The surface to be covered belongs to a DUF2513 domain-containing protein from Hyphomicrobiales. It is largely helical and hydrophobic, bordered by charged residues and loops. The binder is a 63-residue, two-helix minibinder.

Target sequence: MKRDMDLIRLLLLEIEEKHDGTGRAVNVQVDGRPRDEVTEHLFMLAEAGLIEGRDASHLQGRNFLVLRMTWNGHEFLDGIRDPKIWAETKEGAKKVGAFSLDVFSAIAKGIVKKKIADLSGVEIDL

Starting binder: DPNPETVLMFMAIGATARAITALDKLKEKRKQRQQGQVTQQEEEEAEKEAKEAVRNLLNILNQ

Modelled complex:
């Protein structure tokens, strides 16, 4: 299943909105998205260290119950909360179909280099 | 259990977003400085932040 970065952002926003401080693990769903797609992205967020939760998979299917967003999850979401920043960042991340750091690195450096070139007098080596 | 490859990728994505934000902020502070709306110290702080954000991104990408 391909990683959908828009779904990643939507899930983090949904988890933040539900901000359950009781420590109870909950199912998270997104309207208009298949349950299997949501579940796999929740596992990805946990593997990335952005959320904590419980693997509640059973014989009939995979399931992940969310306890909370981690500190790193909050920091990641804050960095991409602005839709304009997300759109620019997503351009690079969207082209990373196999989630290759080498490919993303080249794209990310290109985006940043262009922005530095638009700023006279800033000397930052890439 | 966190996956190191996945952790690194999301750190890179997040650092890219923060670098873009800091560079956009610097651009805006320079425009405001030319208009007399911010001090030289405020512009220099934004430049320092942008350099730090880009350096952090490069450190992540070169791992």
């Amino acid at each position: 299943m391909k990683r959908d970065m828009d779904l990643i952002r939507l899930l983090l926003l949904e988890i933040e909105e539900k901000h359950d401080g009781t420590g109870r693990a909950v199912n998270v769903q997104v309207d208009g998205r298949p349950r299997d797609e949501v579940t796999e992205h929740l596992f990805m967020l946990a593997e990335a260290g952005l959320i904590e939760g419980r693997d509640a998979s059973h014989l009939q299917g995979r399931n992940f119950l969310v306890l909370r967003m981690t500190w790193n999850g909050h920091e990641f979401l804050d960095g991409i909360r602005d839709p304009k920043i997300w759109a620019e960042t997503k351009e690079g991340a969207k082209k990373v179909g196999a989630f290759s750091l080498d490919v993303f690195s080249a794209i990310a450096k290109g985006i940043v280099k262009k922005k530095i070139a638009d700023l006279s007098g800033v000397e930052i080596d890439l | 259990d966190p996956n190191p490859e996945t952790v690194l990728m999301f750190m890179a994505i997040g650092a890219t977003a923060r670098a873009i934000t800091a560079l956009d902020k610097l651009k805006e502070k320079r425009k405001q400085r030319q208009q007399g709306q911010v001090t030289q110290q405020e512009e220099e702080e934004a430049e320092k932040e942008a350099k730090e954000a880009v350096r952090n991104l490069l450190n992540i990408l070169n791992q």

Nothing here is measured in a lab: structures and outcomes alike are computed predictions. All mutations are in the binder. Each mutant is built on and compared with the baseline, the best design so far.

## Mutant 1

Problem: Judge N3→T/T16→I: does predicted binding drop?

Solution: Yes, it drops sharply. In the baseline, N3 makes a backbone hydrogen bond with target E47, and T16 in helix 1 sits against target T89, F104 and A108. The mutant cannot be placed reliably, so its contacts offer no explanation. The baseline stays.

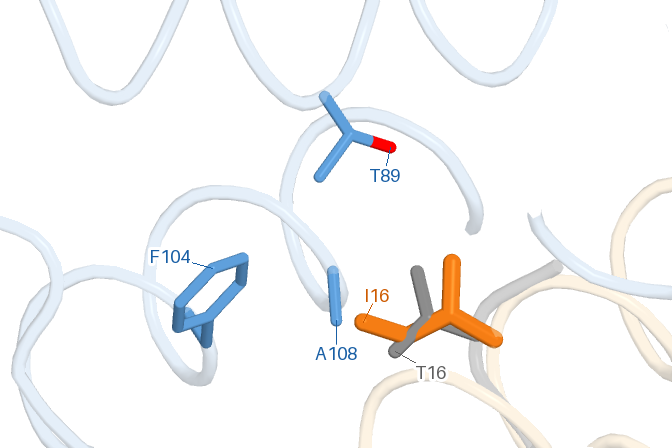
T16→I near target T89, F104 and A108, with the old side chain gray, the new one orange and target residues blue. Each close-up shows one of several predicted models, with close polar atoms joined by dashes; the text follows the consensus of the predictions, so the two can differ.

## Mutant 2

Problem: What is A12→F/G14→E likely to do to binding?

Solution: Likely diminish it greatly. F12 keeps alanine's contact with target F104 and adds L101. Where glycine grazed target F76, E14 presses against F76, G79 and I80. Crowding, or a charge among nonpolar groups, may outweigh the added contact. Neither mutation is kept.

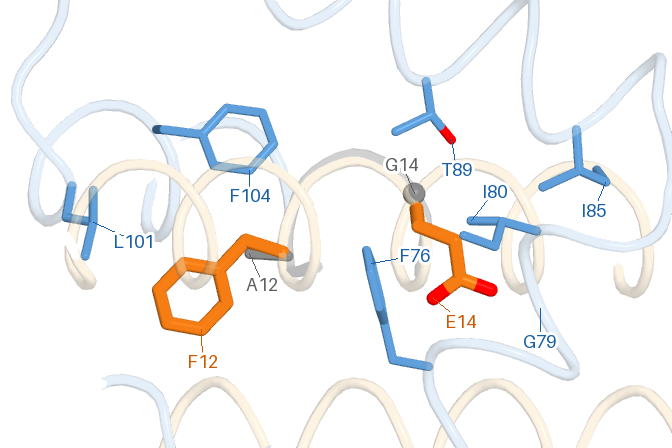
A12→F/G14→E near target F76, I80, L101 and F104, with the old binder overlaid on the new pose.

## Mutant 3

Problem: Does L8→S/L23→V strengthen the binder's predicted hold?

Solution: No, it weakens. Small, polar S8 hardly reaches target L101, which leucine covered. V23 retains target K115 but loses I116 and L119. Both changes remove hydrophobic contact, a plausible cause, and the leucines stay.

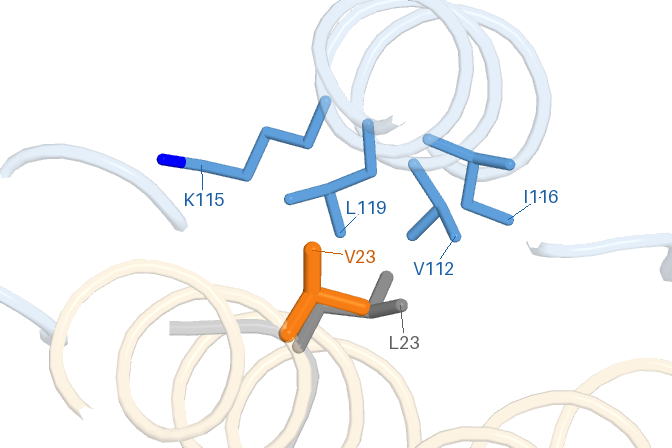
L23→V beside target K115, I116 and L119.

## Mutant 4

Problem: What is the expected binding outcome of I13→V/A17→G?

Solution: Probably diminished binding. V13 keeps target F76 and F104 and adds T89, but G17 only skims T89, where alanine rested. Glycine also tends to destabilize helices, which may contribute. The baseline is unchanged.

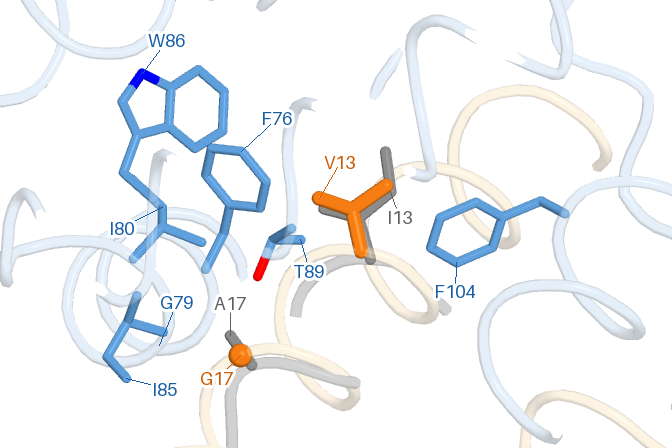
I13→V/A17→G near target F76, T89 and F104.

## Mutant 5

Problem: Judge M9→A/L23→E: does modelled binding drop?

Solution: Yes, steeply. M9 lies against target F99, L101 and F104, and L23 against K115, I116 and L119. No dependable pose emerges for the mutant, but alanine's short reach and glutamate's charge both seem ill suited to these greasy sites. It is discarded.

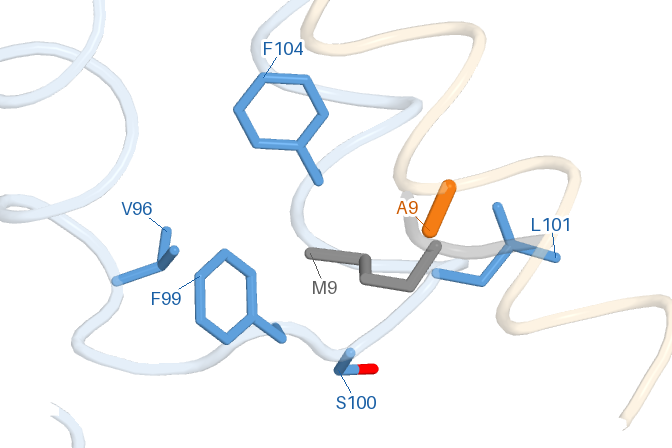
M9→A near target F99, L101 and F104.

## Mutant 6

Problem: What is N3→D/K27→Y likely to do to binding?

Solution: Likely diminish it. D3 preserves the backbone bond to target E47, and Y27 contacts target L119 as lysine did. These contacts do not explain the decline, although aspartate brings negative charge near that glutamate. Neither mutation carries forward.

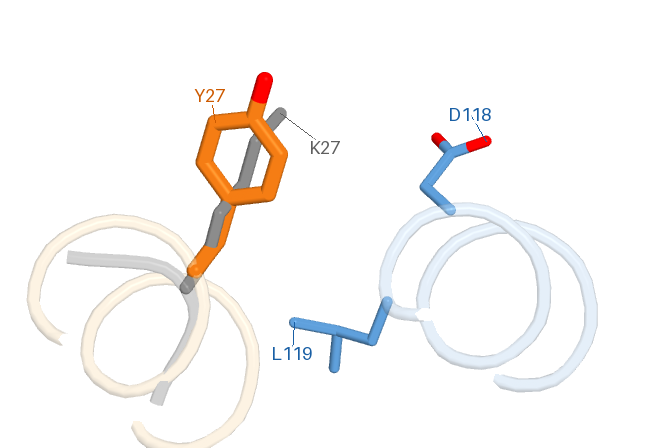
K27→Y beside target D118 and L119.

## Mutant 7

Problem: Does T6→I/A17→N strengthen the predicted grip?

Solution: No, it loosens. I6 leaves threonine's place on target E47 and A48 and only brushes target R3. N17 hydrogen-bonds to target T89, but the binder shifts and N3 loses its backbone bond. One new hydrogen bond apparently cannot offset that displacement. The baseline stands.

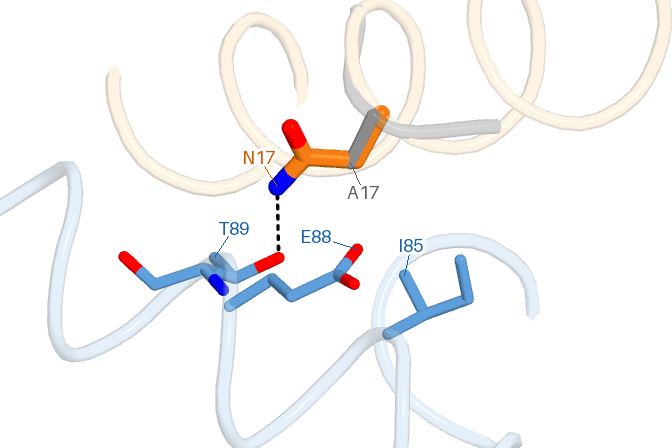
A17→N near target E88 and T89, with the old binder overlaid on the new pose.

## Mutant 8

Problem: What is the expected binding outcome of V7→W/M9→S?

Solution: Probably weaker binding. Despite its size, W7 only grazes target A48, where valine fitted closely. S9 loses target F104 and scarcely reaches F99 and L101. Poorer hydrophobic packing is a likely reason, and both mutations are dropped.

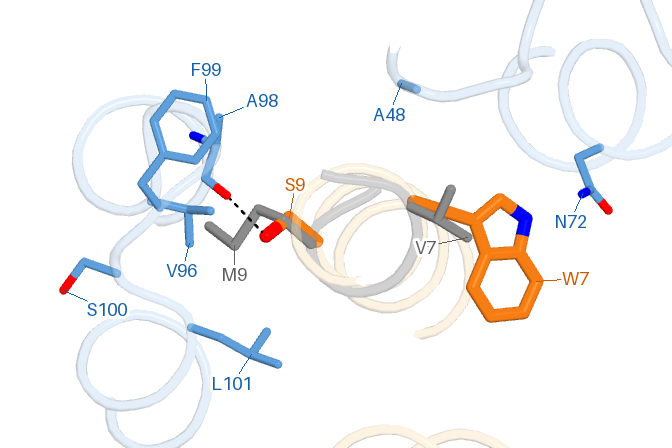
V7→W/M9→S near target A48, F99 and L101.

## Mutant 9

Problem: Judge A12→Y/A19→M: does computed binding drop?

Solution: Yes, by a wide margin. In the baseline, A12 lies against target F104 and A19 lightly touches target V112. The larger side chains may not fit, though the mutant's pose is too uncertain to tell. Both alanines remain.

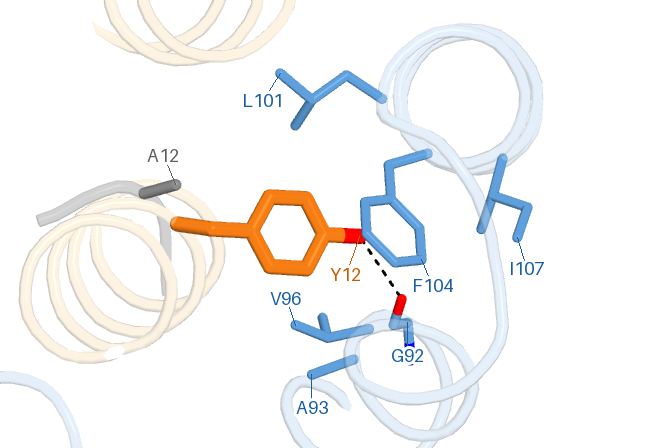
A12→Y near target L101 and F104.

## Mutant 10

Problem: What is M9→I/K27→E likely to do to binding?

Solution: Likely reduce it heavily. I9 trades target F99, L101 and F104 for V96, suggesting that branched isoleucine cannot follow methionine's long, flexible path. E27 still meets target L119, but reverses a charge near target D118. The mutant is set aside.

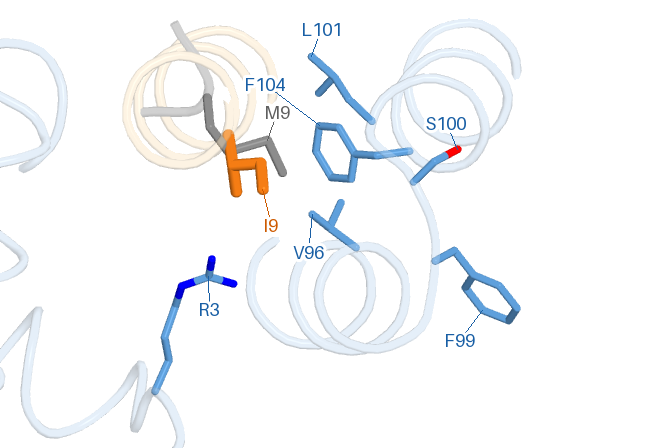
M9→I near target V96, F99, L101 and F104.

## Mutant 11

Problem: Does F10→W/L58→Y strengthen predicted binding?

Solution: No, it gets weaker. F10 fills a hydrophobic pocket that includes target M5, M44, A48, L50 and F76. W10 keeps M5 but otherwise moves to target W86, T89, K90 and A93 as the binder shifts. Y58 retains target K109 and L126, so the oversized ring at 10 is the likelier cause. The baseline stays.

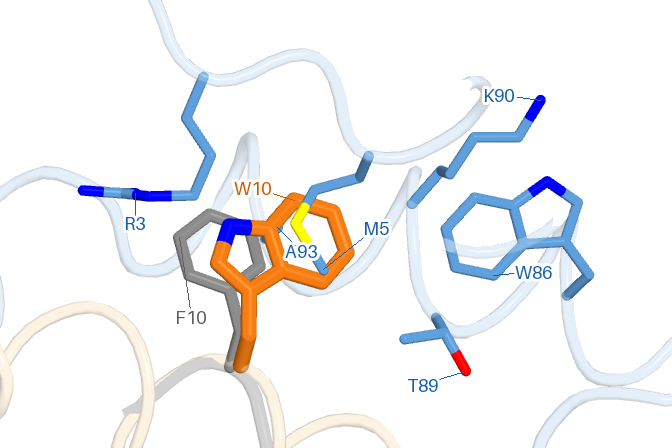
F10→W near target M5, W86, T89 and A93, with the old binder overlaid on the new pose.

## Mutant 12

Problem: What is the expected binding outcome of D1→Y/A12→L?

Solution: Probably much weaker binding. Position 1 grazes target E47 either way. L12 adds target S105 to its contact with F104, but binder M9 loses F104. Bulk at 12 may pry neighbours away, consistent with the phenylalanine and tyrosine mutants, though none isolates this position. Neither mutation is kept.

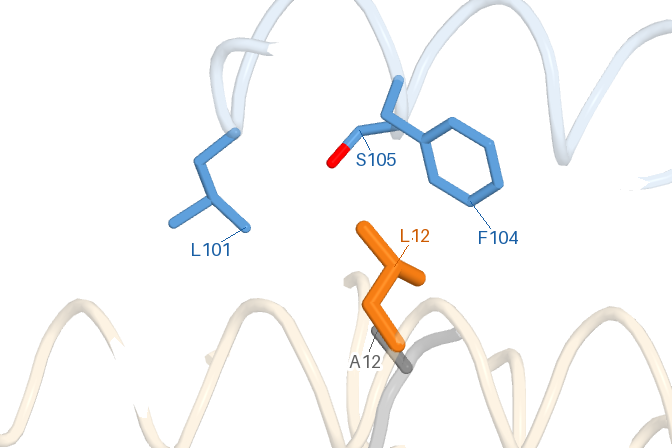
A12→L beside target L101, F104 and S105.

## Mutant 13

Problem: Judge T16→G/V54→W: does predicted binding drop?

Solution: Yes, severely. Glycine removes the side chain facing target F104 and A108, while tryptophan enlarges the helix 2 residue resting on target V112 and I124. A cavity or a clash is conceivable, but no trustworthy pose shows either. The baseline is retained.

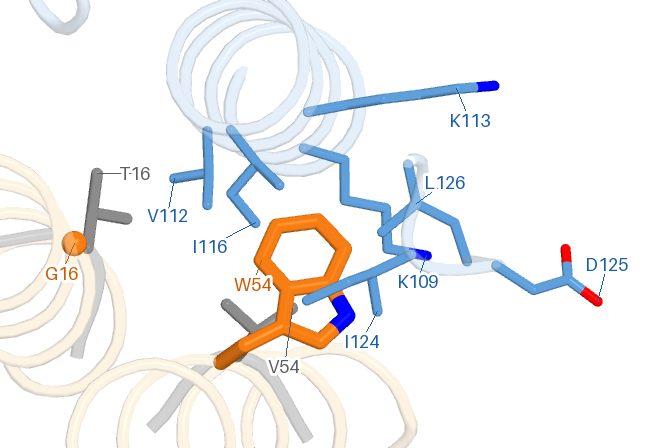
V54→W/T16→G, with target V112, I116 and I124 drawn.

## Mutant 14

Problem: What is P2→G/R18→Q likely to do to binding?

Solution: Likely next to nothing. Position 2 touches the target only lightly in both designs. Q18 gives up arginine's hydrogen bond to the backbone of target E75 and its contact with G79, so these appear dispensable here. With no gain, the baseline stays.

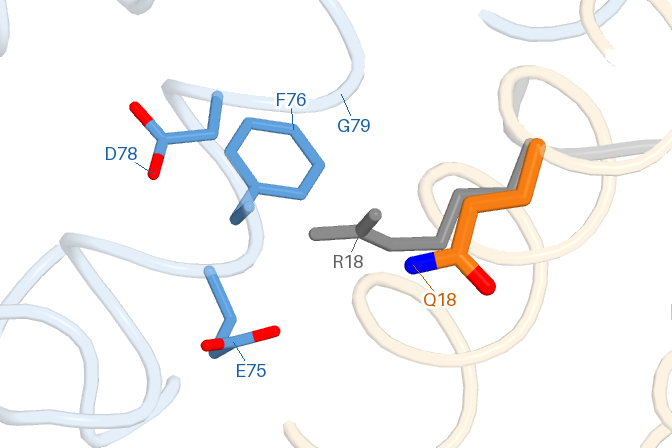
R18→Q near target E75 and G79.

## Mutant 15

Problem: Does A17→L/A19→S strengthen the modelled hold?

Solution: No, it becomes far weaker. S19 skims target V112 as alanine did. L17 adds target E88 to its T89 contact, while binder N3 and T6 lose target E47. Together with the glycine and asparagine mutants, this suggests that alanine is the best-fitting size at 17. Both mutations are discarded.

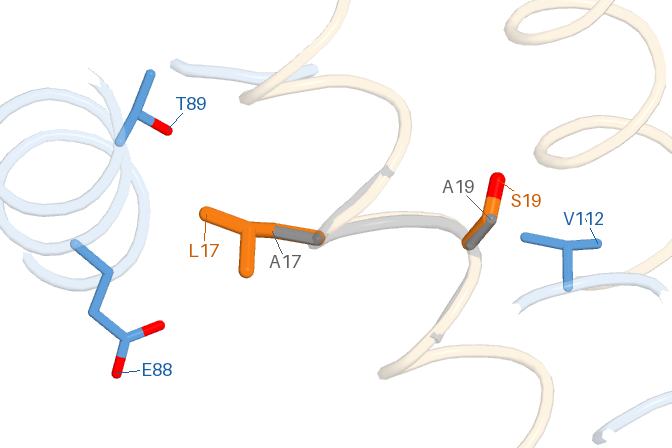
A17→L/A19→S near target E88, T89 and V112, with the old binder overlaid on the new pose.

## Mutant 16

Problem: What is the expected binding outcome of Q34→K/E47→L?

Solution: Probably improved binding. Position 34 makes no lasting contact before or after. Binder E47, in helix 2, only brushed target G121 and V122, whereas L47 settles against target I124. Binder R30 also gains packing with target L119 and V122. Replacing a charge with leucine plausibly suits this hydrophobic loop, though the change is not tested alone. Both mutations enter the baseline.

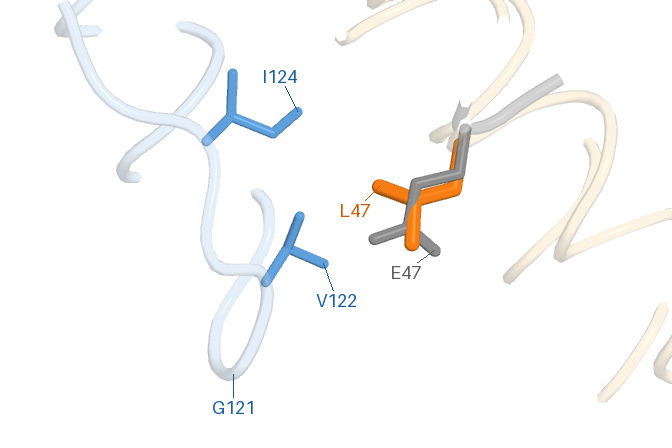
Binder E47→L beside target G121, V122 and I124.

## Mutant 17

Problem: Judge F10→N/R30→K: does predicted binding drop?

Solution: Yes, dramatically. Polar N10 loses all of phenylalanine's pocket contacts, and the binder shifts. K30 keeps target V122 and the hydrogen bond to the backbone of S120, but loses L119. As with tryptophan, failure to fill the pocket looks like the main problem. The baseline from mutant 16 stays.

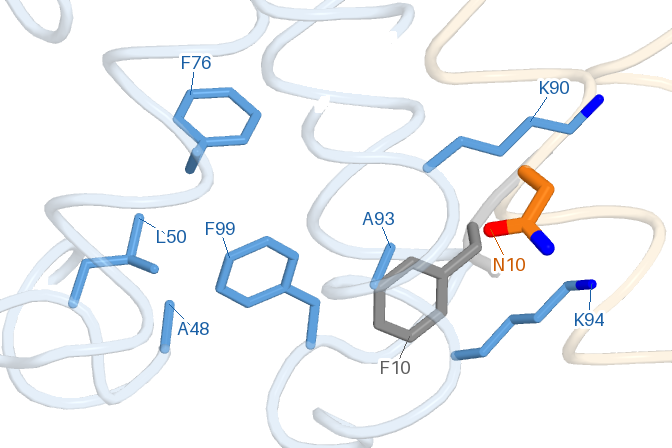
F10→N near target A48, L50, F76 and F99.

## Mutant 18

Problem: What is R18→K/R30→Q likely to do to binding?

Solution: Likely enhance it. K18 keeps target G79 and the salt bridge that arginine makes with target E75 in this baseline, losing the backbone hydrogen bond. Q30 lies against target L119 and S120 and still bonds to the S120 backbone. It gives up target V122, which binder L47 now contacts, and binder M9 gains target S100. Shorter glutamine may let the loop settle closer, but the two mutations cannot be separated. Both are kept.

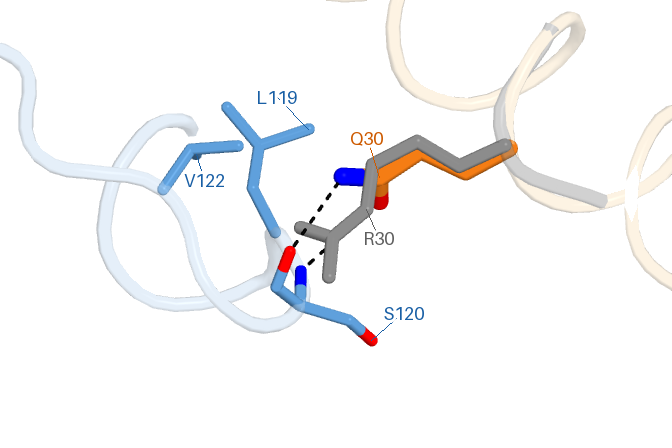
R30→Q beside target L119, S120 and V122.

## The resulting design

Mutant 18 is the best design overall, with a confidently modelled interface and better predicted binding than the start. It carries R18→K/R30→Q/Q34→K/E47→L.

Final binder: DPNPETVLMFMAIGATAKAITALDKLKEKQKQRKQGQVTQQEEEEALKEAKEAVRNLLNILNQ

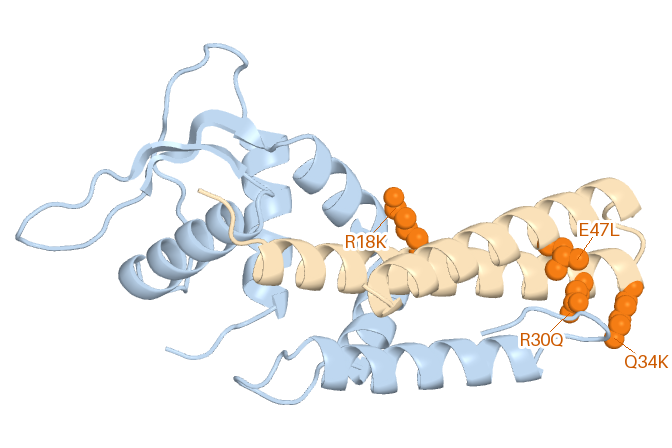
The final complex, with the target pale blue, the binder pale orange and side chains that differ from the start as orange spheres.

Since mutations come in pairs, preferences at single positions are inferences. The predictions favor a closely fitted hydrophobic face on helix 1: F10 in the pocket formed by target M5, M44, A48, L50 and F76, flexible M9 against target F99, L101 and F104, I13 on target F76 and F104, and L23 against target K115 and I116. Between these, they favor small residues: A12, G14, T16 and A17.

At the target's C-terminal loop, the predictions favor leucine at binder 47 against V122 and I124, and glutamine at 30 bonding to the S120 backbone. Lysine at 18 pairs with target E75, though that position seems tolerant. They disfavor bulk at 12 or 17, shortened or polar replacements for the hydrophobic anchors, and changes that pull binder N3 and T6 away from target E47 and A48.